# Designing a minibinder for a PqqD family protein

The target is a PqqD family protein from Alphaproteobacteria.

Target sequence: MSGSLQHIDGAKTNRPPRLTHQNTQKETTVSDLLQAKWRISDQAIANAVADETVILHLGNGTYYGLDPIGAKLWAALEAGERPAAICPALLDIYDVTPERLEADLRELLADLAANDLVEPA

Starting binder sequence: RLVKISPDNESYPDSMTDEELIEAIKEARKLLKEAKEKAGSKEEQREIAIKILDYITEIIKELR

Predicted complex (target, then binder):
């Protein structure tokens, strides 16, 4: 995890993508955050600024910023889409492996939830 | 990435480290706190917060 945008652009990761011993069978997990439905907290308000997003949480008065990938995730959640829905478009735009992108999105969702900006629907 | 934008500013991205933005955010947080104390409803509080966020947004646009 890094404060640098370089890690999204094909950055290396120390974590295995999912499992080191993959099964070719269809896989369903209850912890797959990218397939889950999320909603924006009614305490969060946001504005787009270029390809980024500025967020204000009404409950604690804290401001947050989202980089371009985070802004696309936020817009998808505003539209009622699941996080996984934006992966194909992001893979076309950024030089990043699907596994790295998915890991980054999971970390971002966890951060958003920890700051009460989003919640499971 | 999610970055908290705070007066302490140790975690601001480079594009948001301008001293004018930091001061505007400090003022906006104070105004929001006052609005929360005086607002008669949740809807009124939200309307004031939206105007404050619009103000911060315009400052960010001018700095870019």
């Amino acid at each position: 995890m890094s404060g640098s945008l370089q890690h999204i652009d094909g950055a290396k990761t120390n974590r295995p993508p999912r499992l080191t011993h993959q099964n070719t069978q269809k896989e369903t997990t209850v912890s797959d955050l990218l397939q889950a439905k999320w909603r924006i907290s009614d305490q969060a308000i946001a504005n787009a600024v270029a390809d980024e997003t500025v967020i204000l949480h009404l409950g604690n008065g804290t401001y947050y910023g989202l980089d371009p990938i985070g802004a696309k995730l936020w817009a998808a959640l505003e539209a009622g889409e699941r996080p996984a829905a934006i992966c194909p478009a992001l893979l076309d735009i950024y030089d990043v492996t699907p596994e790295r992108l998915e890991a980054d999105l999971r970390e971002l969702l966890a951060d958003l939830a920890a700051n009460d900006l989003v919640e499971p629907a | 990435r999610l970055v908290k934008i705070s007066p302490d500013n140790e975690s601001y991205p480079d594009s948001m480290t301008d001293e004018e933005l930091i001061e505007a955010i400090k003022e906006a947080r104070k105004l929001l706190k006052e609005a929360k104390e005086k607002a008669g409803s949740k809807e009124e509080q939200r309307e004031i917060a939206i105007k404050i966020l619009d103000y911060i947004t315009e400052i960010i646009k001018e700095l870019r």

All structures and binding effects here are model predictions, and experiments might show something different.

Step 1. The swaps R1H and R64K leave the binder's predicted rank about the same. Position 1 hydrogen-bonds to target D67 through its backbone, which histidine can do as well as arginine. At the other end, lysine keeps the positive charge and the salt bridge to target E52. The starting design stays.

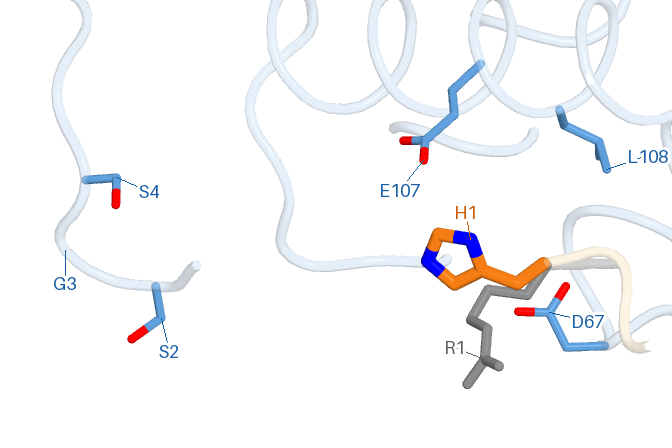
R1H near target D67, E107 and L108, with the old side chain gray, the new one orange and target residues blue. Each close-up shows one of several predicted models, with close polar atoms joined by dashes; the text counts only contacts that most of the models share.

Step 2. With L2F, K4E and A49V, the design ranks far lower and has no reliable pose. Binder L2 had nestled among target Y64, L66, D111, L112 and L117, K4 against target T62 and Y64, and A49 against target L58. Added bulk or the reversed charge could be responsible, but their effects cannot be separated. All are dropped.

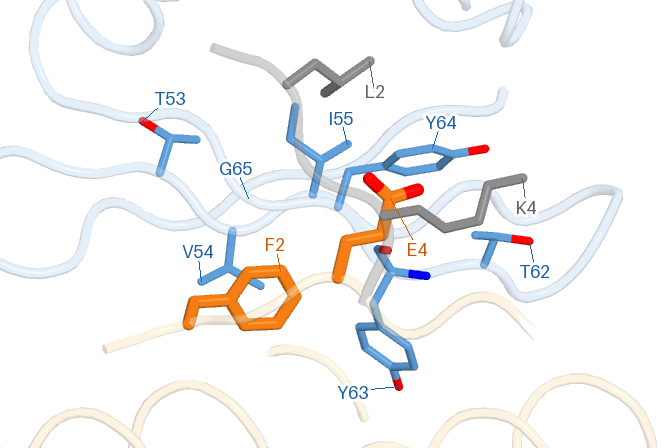
L2F and K4E near target T62, Y63 and Y64, with the variant laid onto the earlier pose.

Step 3. L2Q and I52V come out behind in the prediction, again without a dependable docking. Glutamine brings a polar amide to the largely hydrophobic patch that binder L2 occupied, while binder I52 only grazed target Y63. That makes L2Q the likelier cause, though it is not tested alone. Neither is kept.

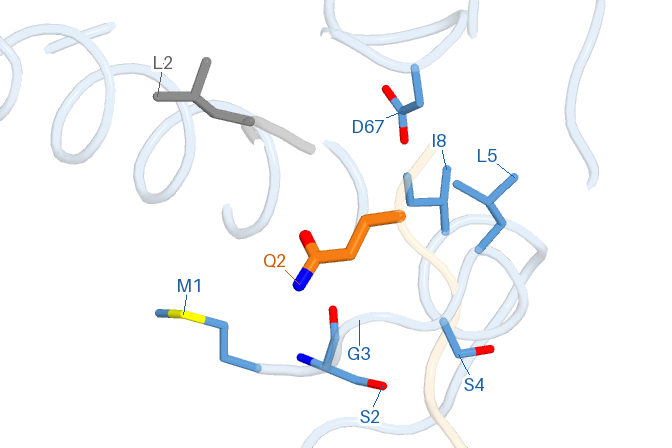
L2Q near target L5, I8 and D67, with the variant laid onto the earlier pose.

Step 4. V3Y, S15E and A28G make the modelled interaction stronger. Binder Y3 retains valine's backbone hydrogen bond to target G65, rests against that residue and adds a hydrogen bond to target E52. Binder position 15 stays clear of the target, and G28 gives up most of alanine's contact with target Y63. The tyrosine offers a plausible explanation, but credit belongs to the set, which becomes the best design so far.

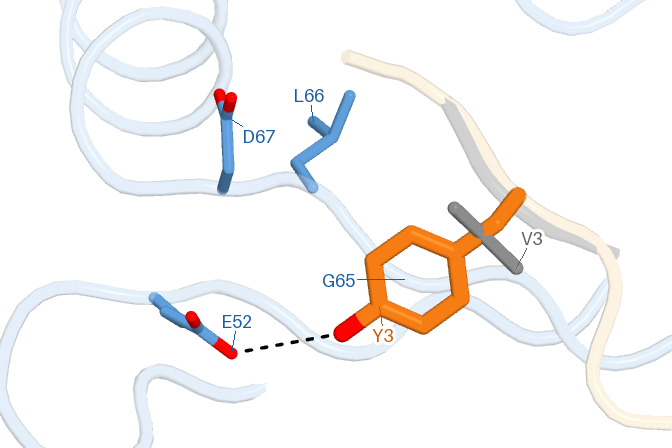
V3Y beside target E52, G65, L66 and D67.

Step 5. I5E with I56V is expected to reduce affinity. Binder E5 keeps the backbone hydrogen bond to target Y63 but loses isoleucine's packing on target Y63 and Y64, whereas binder V56 still lies against Y63. In this pose, a carboxylate is probably a poor substitute for a hydrocarbon beside those rings. The pair is discarded.

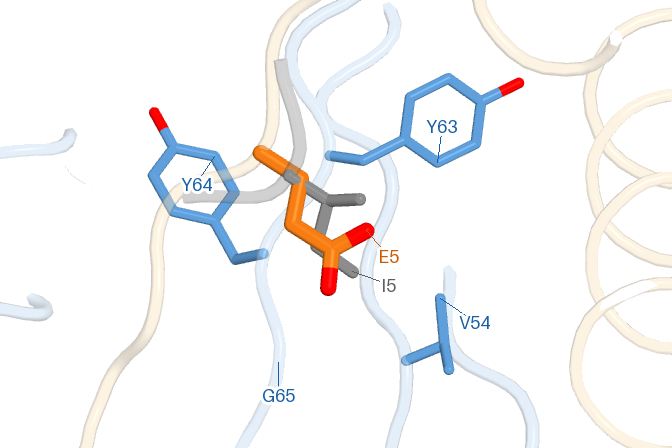
I5E beside target V54, Y63 and Y64.

Step 6. Combining L2M and I5L makes no real difference to the prediction. Methionine covers most of leucine's patch, missing only target L117, and binder L5 preserves the contacts with target Y63 and Y64. Binder R46 also gains a hydrogen bond to the backbone of target A44. These hydrophobic substitutes seem tolerated here, but are not adopted.

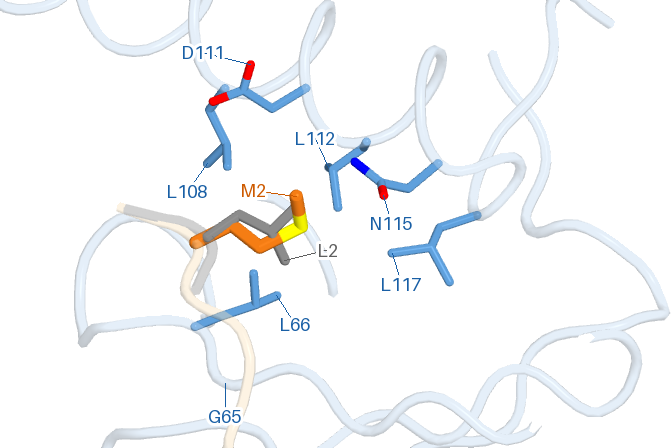
L2M among target L66, D111, L112 and L117.

Step 7. After L32N, R46Q and I60T, the design falls far behind in the prediction and cannot be placed with confidence. Binder L32 had covered target L56 and L58, and I60 had met target V54. Binder R46 had lain along target I45 and L58 while hydrogen-bonding to the backbone of target D42. Shorter, polar or uncharged replacements probably strip away too much of this contact, and none is retained.

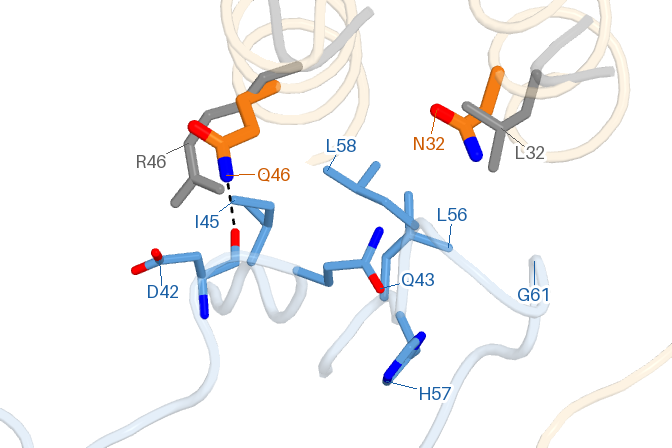
R46Q and L32N near target D42, I45, L56 and L58.

Step 8. I48V and A49G leave the ranking essentially unchanged. Binder position 48 has no lasting target contact either way. Without its methyl group, binder position 49 goes from packing against target L58 to brushing target I45, L56 and L58, so that methyl appears dispensable. The step 4 design remains in place.

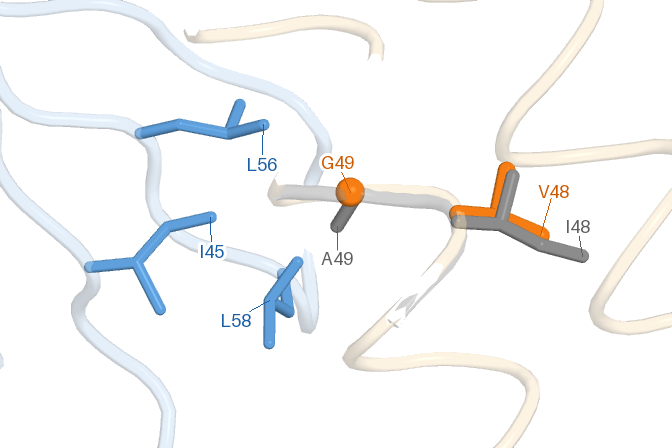
A49G and I48V near target I45, L56 and L58.

Step 9. Together, L2M, A49G and I56V rank higher. Binder M2 again misses target L117, G49 makes only glancing contacts, and V56 stays on target Y63. Binder R29 now also packs against target G61. Each swap has appeared in a neutral or losing set, and the contacts do not clearly explain why this combination helps. It becomes the best design so far.

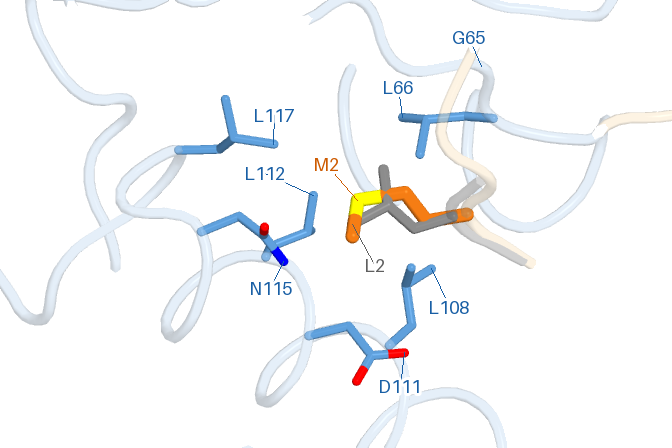
L2M among target L66, L108, D111 and L112.

Step 10. The modelled interaction gets weaker with K4E and I5L. Neither new residue holds a steady contact, so the binder's packing on target T62, Y63 and Y64 from these positions is lost, along with the backbone bond to Y63. Since I5L was tolerated in step 6, suspicion falls on the charge reversal. Both swaps are set aside.

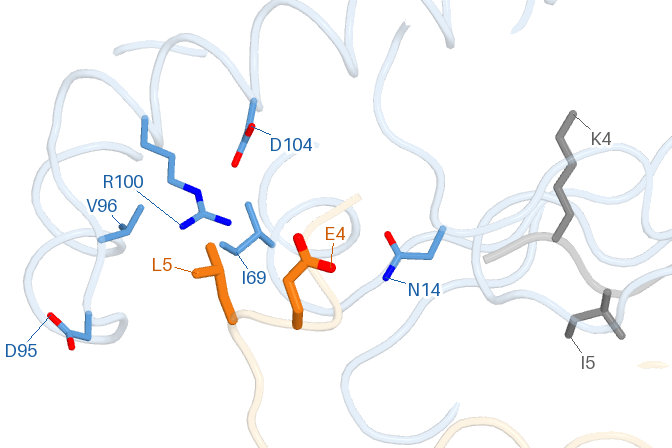
I5L and K4E near target N14, I69, D95 and R100, with the old binder laid onto the new pose.

Step 11. R1N and K4S have little effect on predicted affinity. Binder N1 maintains the backbone hydrogen bonds to target D67, and S4 still touches target Y64, though no longer T62. Position 4 apparently does not need a positive charge, even if a negative one may be unwelcome. The step 9 design stands.

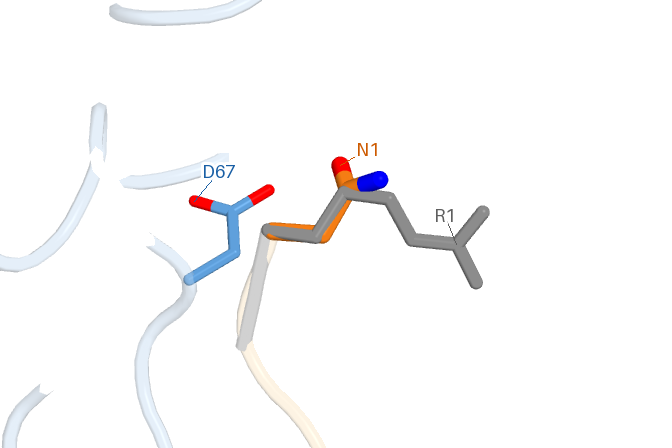
R1N beside target D67.

Step 12. A design carrying I5T, I25A and K36I ranks much lower. The pose shifts, and binder T5 keeps its backbone bond to target Y63 but loses the packing on Y63 and Y64. Binder A25 still reaches Y63. Isoleucine at binder position 36 lacks lysine's amino group, and the hydrogen bonds to the backbone of target L58 and G59 disappear. These losses may add up, and the set is rejected.

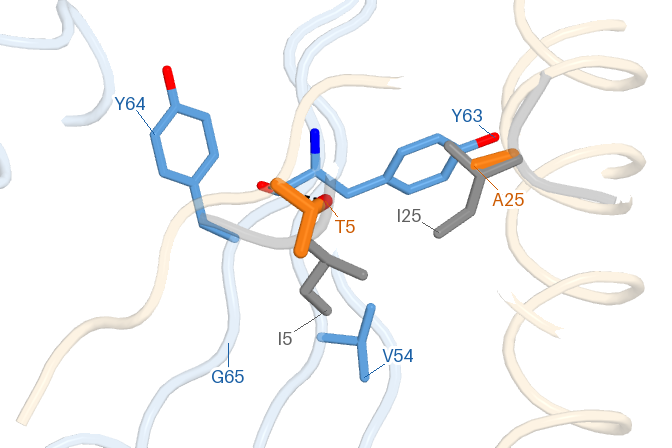
I5T and I25A near target V54, Y63 and Y64.

Step 13. K4E, K36S and T57D are expected to reduce affinity sharply, and no trustworthy pose emerges. Serine is probably too short to span binder K36's distance to target L58 and G59. Aspartate puts a charge where binder T57 both hydrogen-bonded to and packed against target N47. K4E has also featured in earlier losses, so blame cannot be assigned, and nothing carries forward.

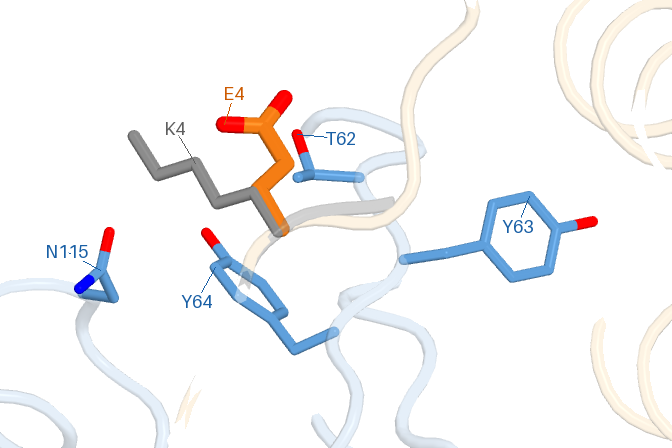
K4E near target T62, Y63, Y64 and N115.

Step 14. With Y3F, L32A and R64L, the design comes out behind in the prediction. Binder F3 stays on target G65 but has no hydroxyl for target E52, and L64 cannot form arginine's salt bridge to that glutamate. Binder A32 falls short of target L58. Nearby, binder R29 and K36 lose their bonds to the backbone of target G61 and L58, hinting that L32 helps seat the first helix. These swaps are dropped.

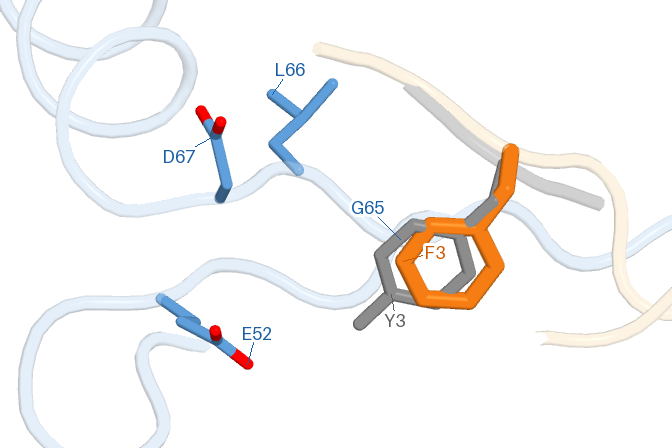
Y3F beside target E52, G65 and D67.

Step 15. G40L and I52S are expected to enhance affinity. Binder position 40 remains off the interface, while S52 turns a faint contact with target Y63 into a hydrogen bond. A small hydroxyl may suit the tyrosine's polar tip, though an indirect effect of L40 is possible. Binder L32 gains packing on target L56, and T57 on target V49. Binder K36 loses its bond to target G59, and R46 its packing on target I45. This is now the best design so far.

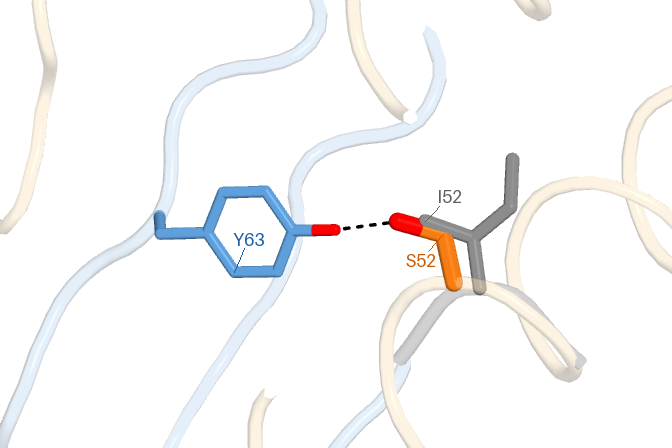
I52S beside target Y63.

Step 16. L32E, L53H and D54N make the modelled interaction much weaker. Binder E32 loses leucine's packing on target L56 and scarcely reaches L58. Binder H53 stays in the patch around target I45, V54, L56 and Y63 and adds hydrogen bonds to the target backbone, while binder N54 still bonds to target N47. Binder S52 loses its bond to Y63. The new bonds probably cannot repay the cost of putting polar groups on a greasy surface, and the variant is discarded.

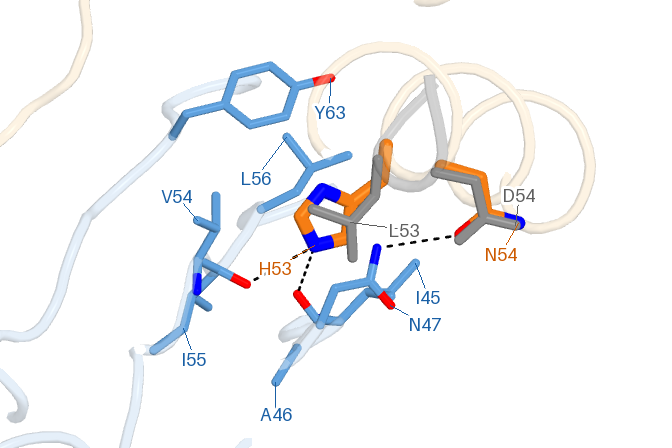
L53H and D54N among target I45, N47, V54, L56 and Y63.

Step 17. The combination of Y3F, I5L and L32E ranks far lower. Binder F3 and L5 reproduce their predecessors' contacts, since Y3 no longer bonds to target E52 in the best design so far. Binder E32 again fails to cover target L56 and L58, and binder S52 again loses its bond to target Y63. This points toward the glutamate without isolating it. The step 15 design stays.

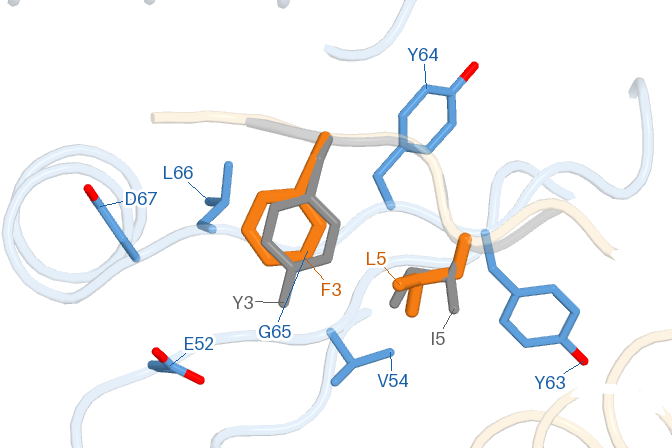
Y3F and I5L near target E52, Y63, Y64 and G65.

Step 18. K4S and I5Q come out ahead in the prediction. The pose shifts and the binder's N-terminal loop lets go: S4 and Q5 have no steady contacts, R1 leaves target D67, and M2 leaves target Y64. Meanwhile binder R29 gains a salt bridge to target D9. Lost contacts at position 5 accompanied worse results earlier, so the benefit may come from the new arrangement as a whole. Both swaps are kept.

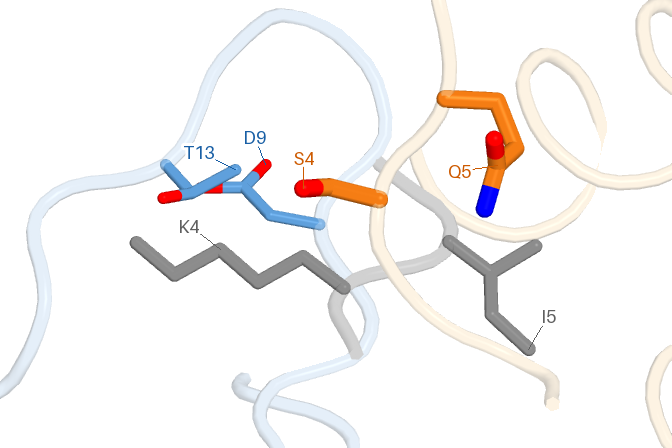
K4S and I5Q near target D9 and T13, with the old binder laid onto the new pose.

The step 18 design is the best overall, ranking far above the start with a confidently predicted interface. It carries L2M, V3Y, K4S, I5Q, S15E, A28G, G40L, A49G, I52S and I56V.

Final binder sequence: RMYSQSPDNESYPDEMTDEELIEAIKEGRKLLKEAKEKALSKEEQREIGIKSLDYVTEIIKELR

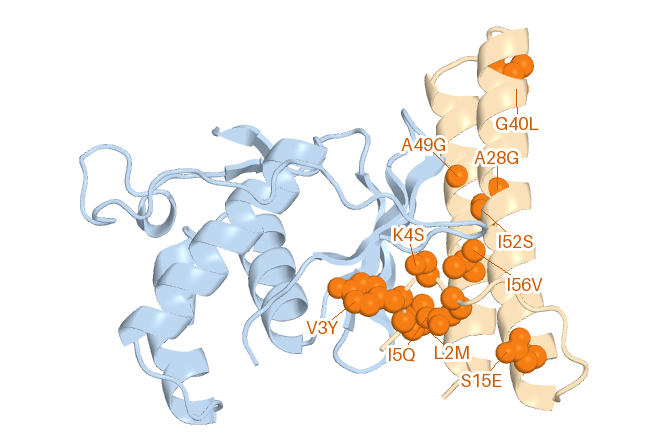
The final complex, with the target pale blue, the binder pale orange and side chains that differ from the start as orange spheres.

The predictions favor a binder whose helices lay hydrophobic side chains across the target's strands. Binder L53 sits centrally on target I45, A46, N47, V54, L56 and Y63, with binder L32 on target L56 and L58. Binder I25 and V56 meet target Y63, and binder I60 meets target V54. Small residues fit at binder positions 28 and 49.

Around this core, the favored design uses hydrogen-bonding side chains: binder S52 for target Y63, and binder D54 and T57 for target N47. Long, positively charged binder residues reach the target backbone, R29 at G61, K36 at L58 and R46 at D42. Binder R29 also pairs with target D9, in a loop whose I8, G10 and A11 meet binder I25, I22 and K26, respectively. The binder's N-terminal loop, despite its early contacts, is outside the final interface.

The predictions argue against shrinking binder L32 or making it polar, putting glutamate at position 4, and replacing K36. More tentatively, they disfavor polar residues at 53 and 60, glutamine at 46 and aspartate at 57. Each warning comes from combined swaps, so the repeated patterns deserve the most weight.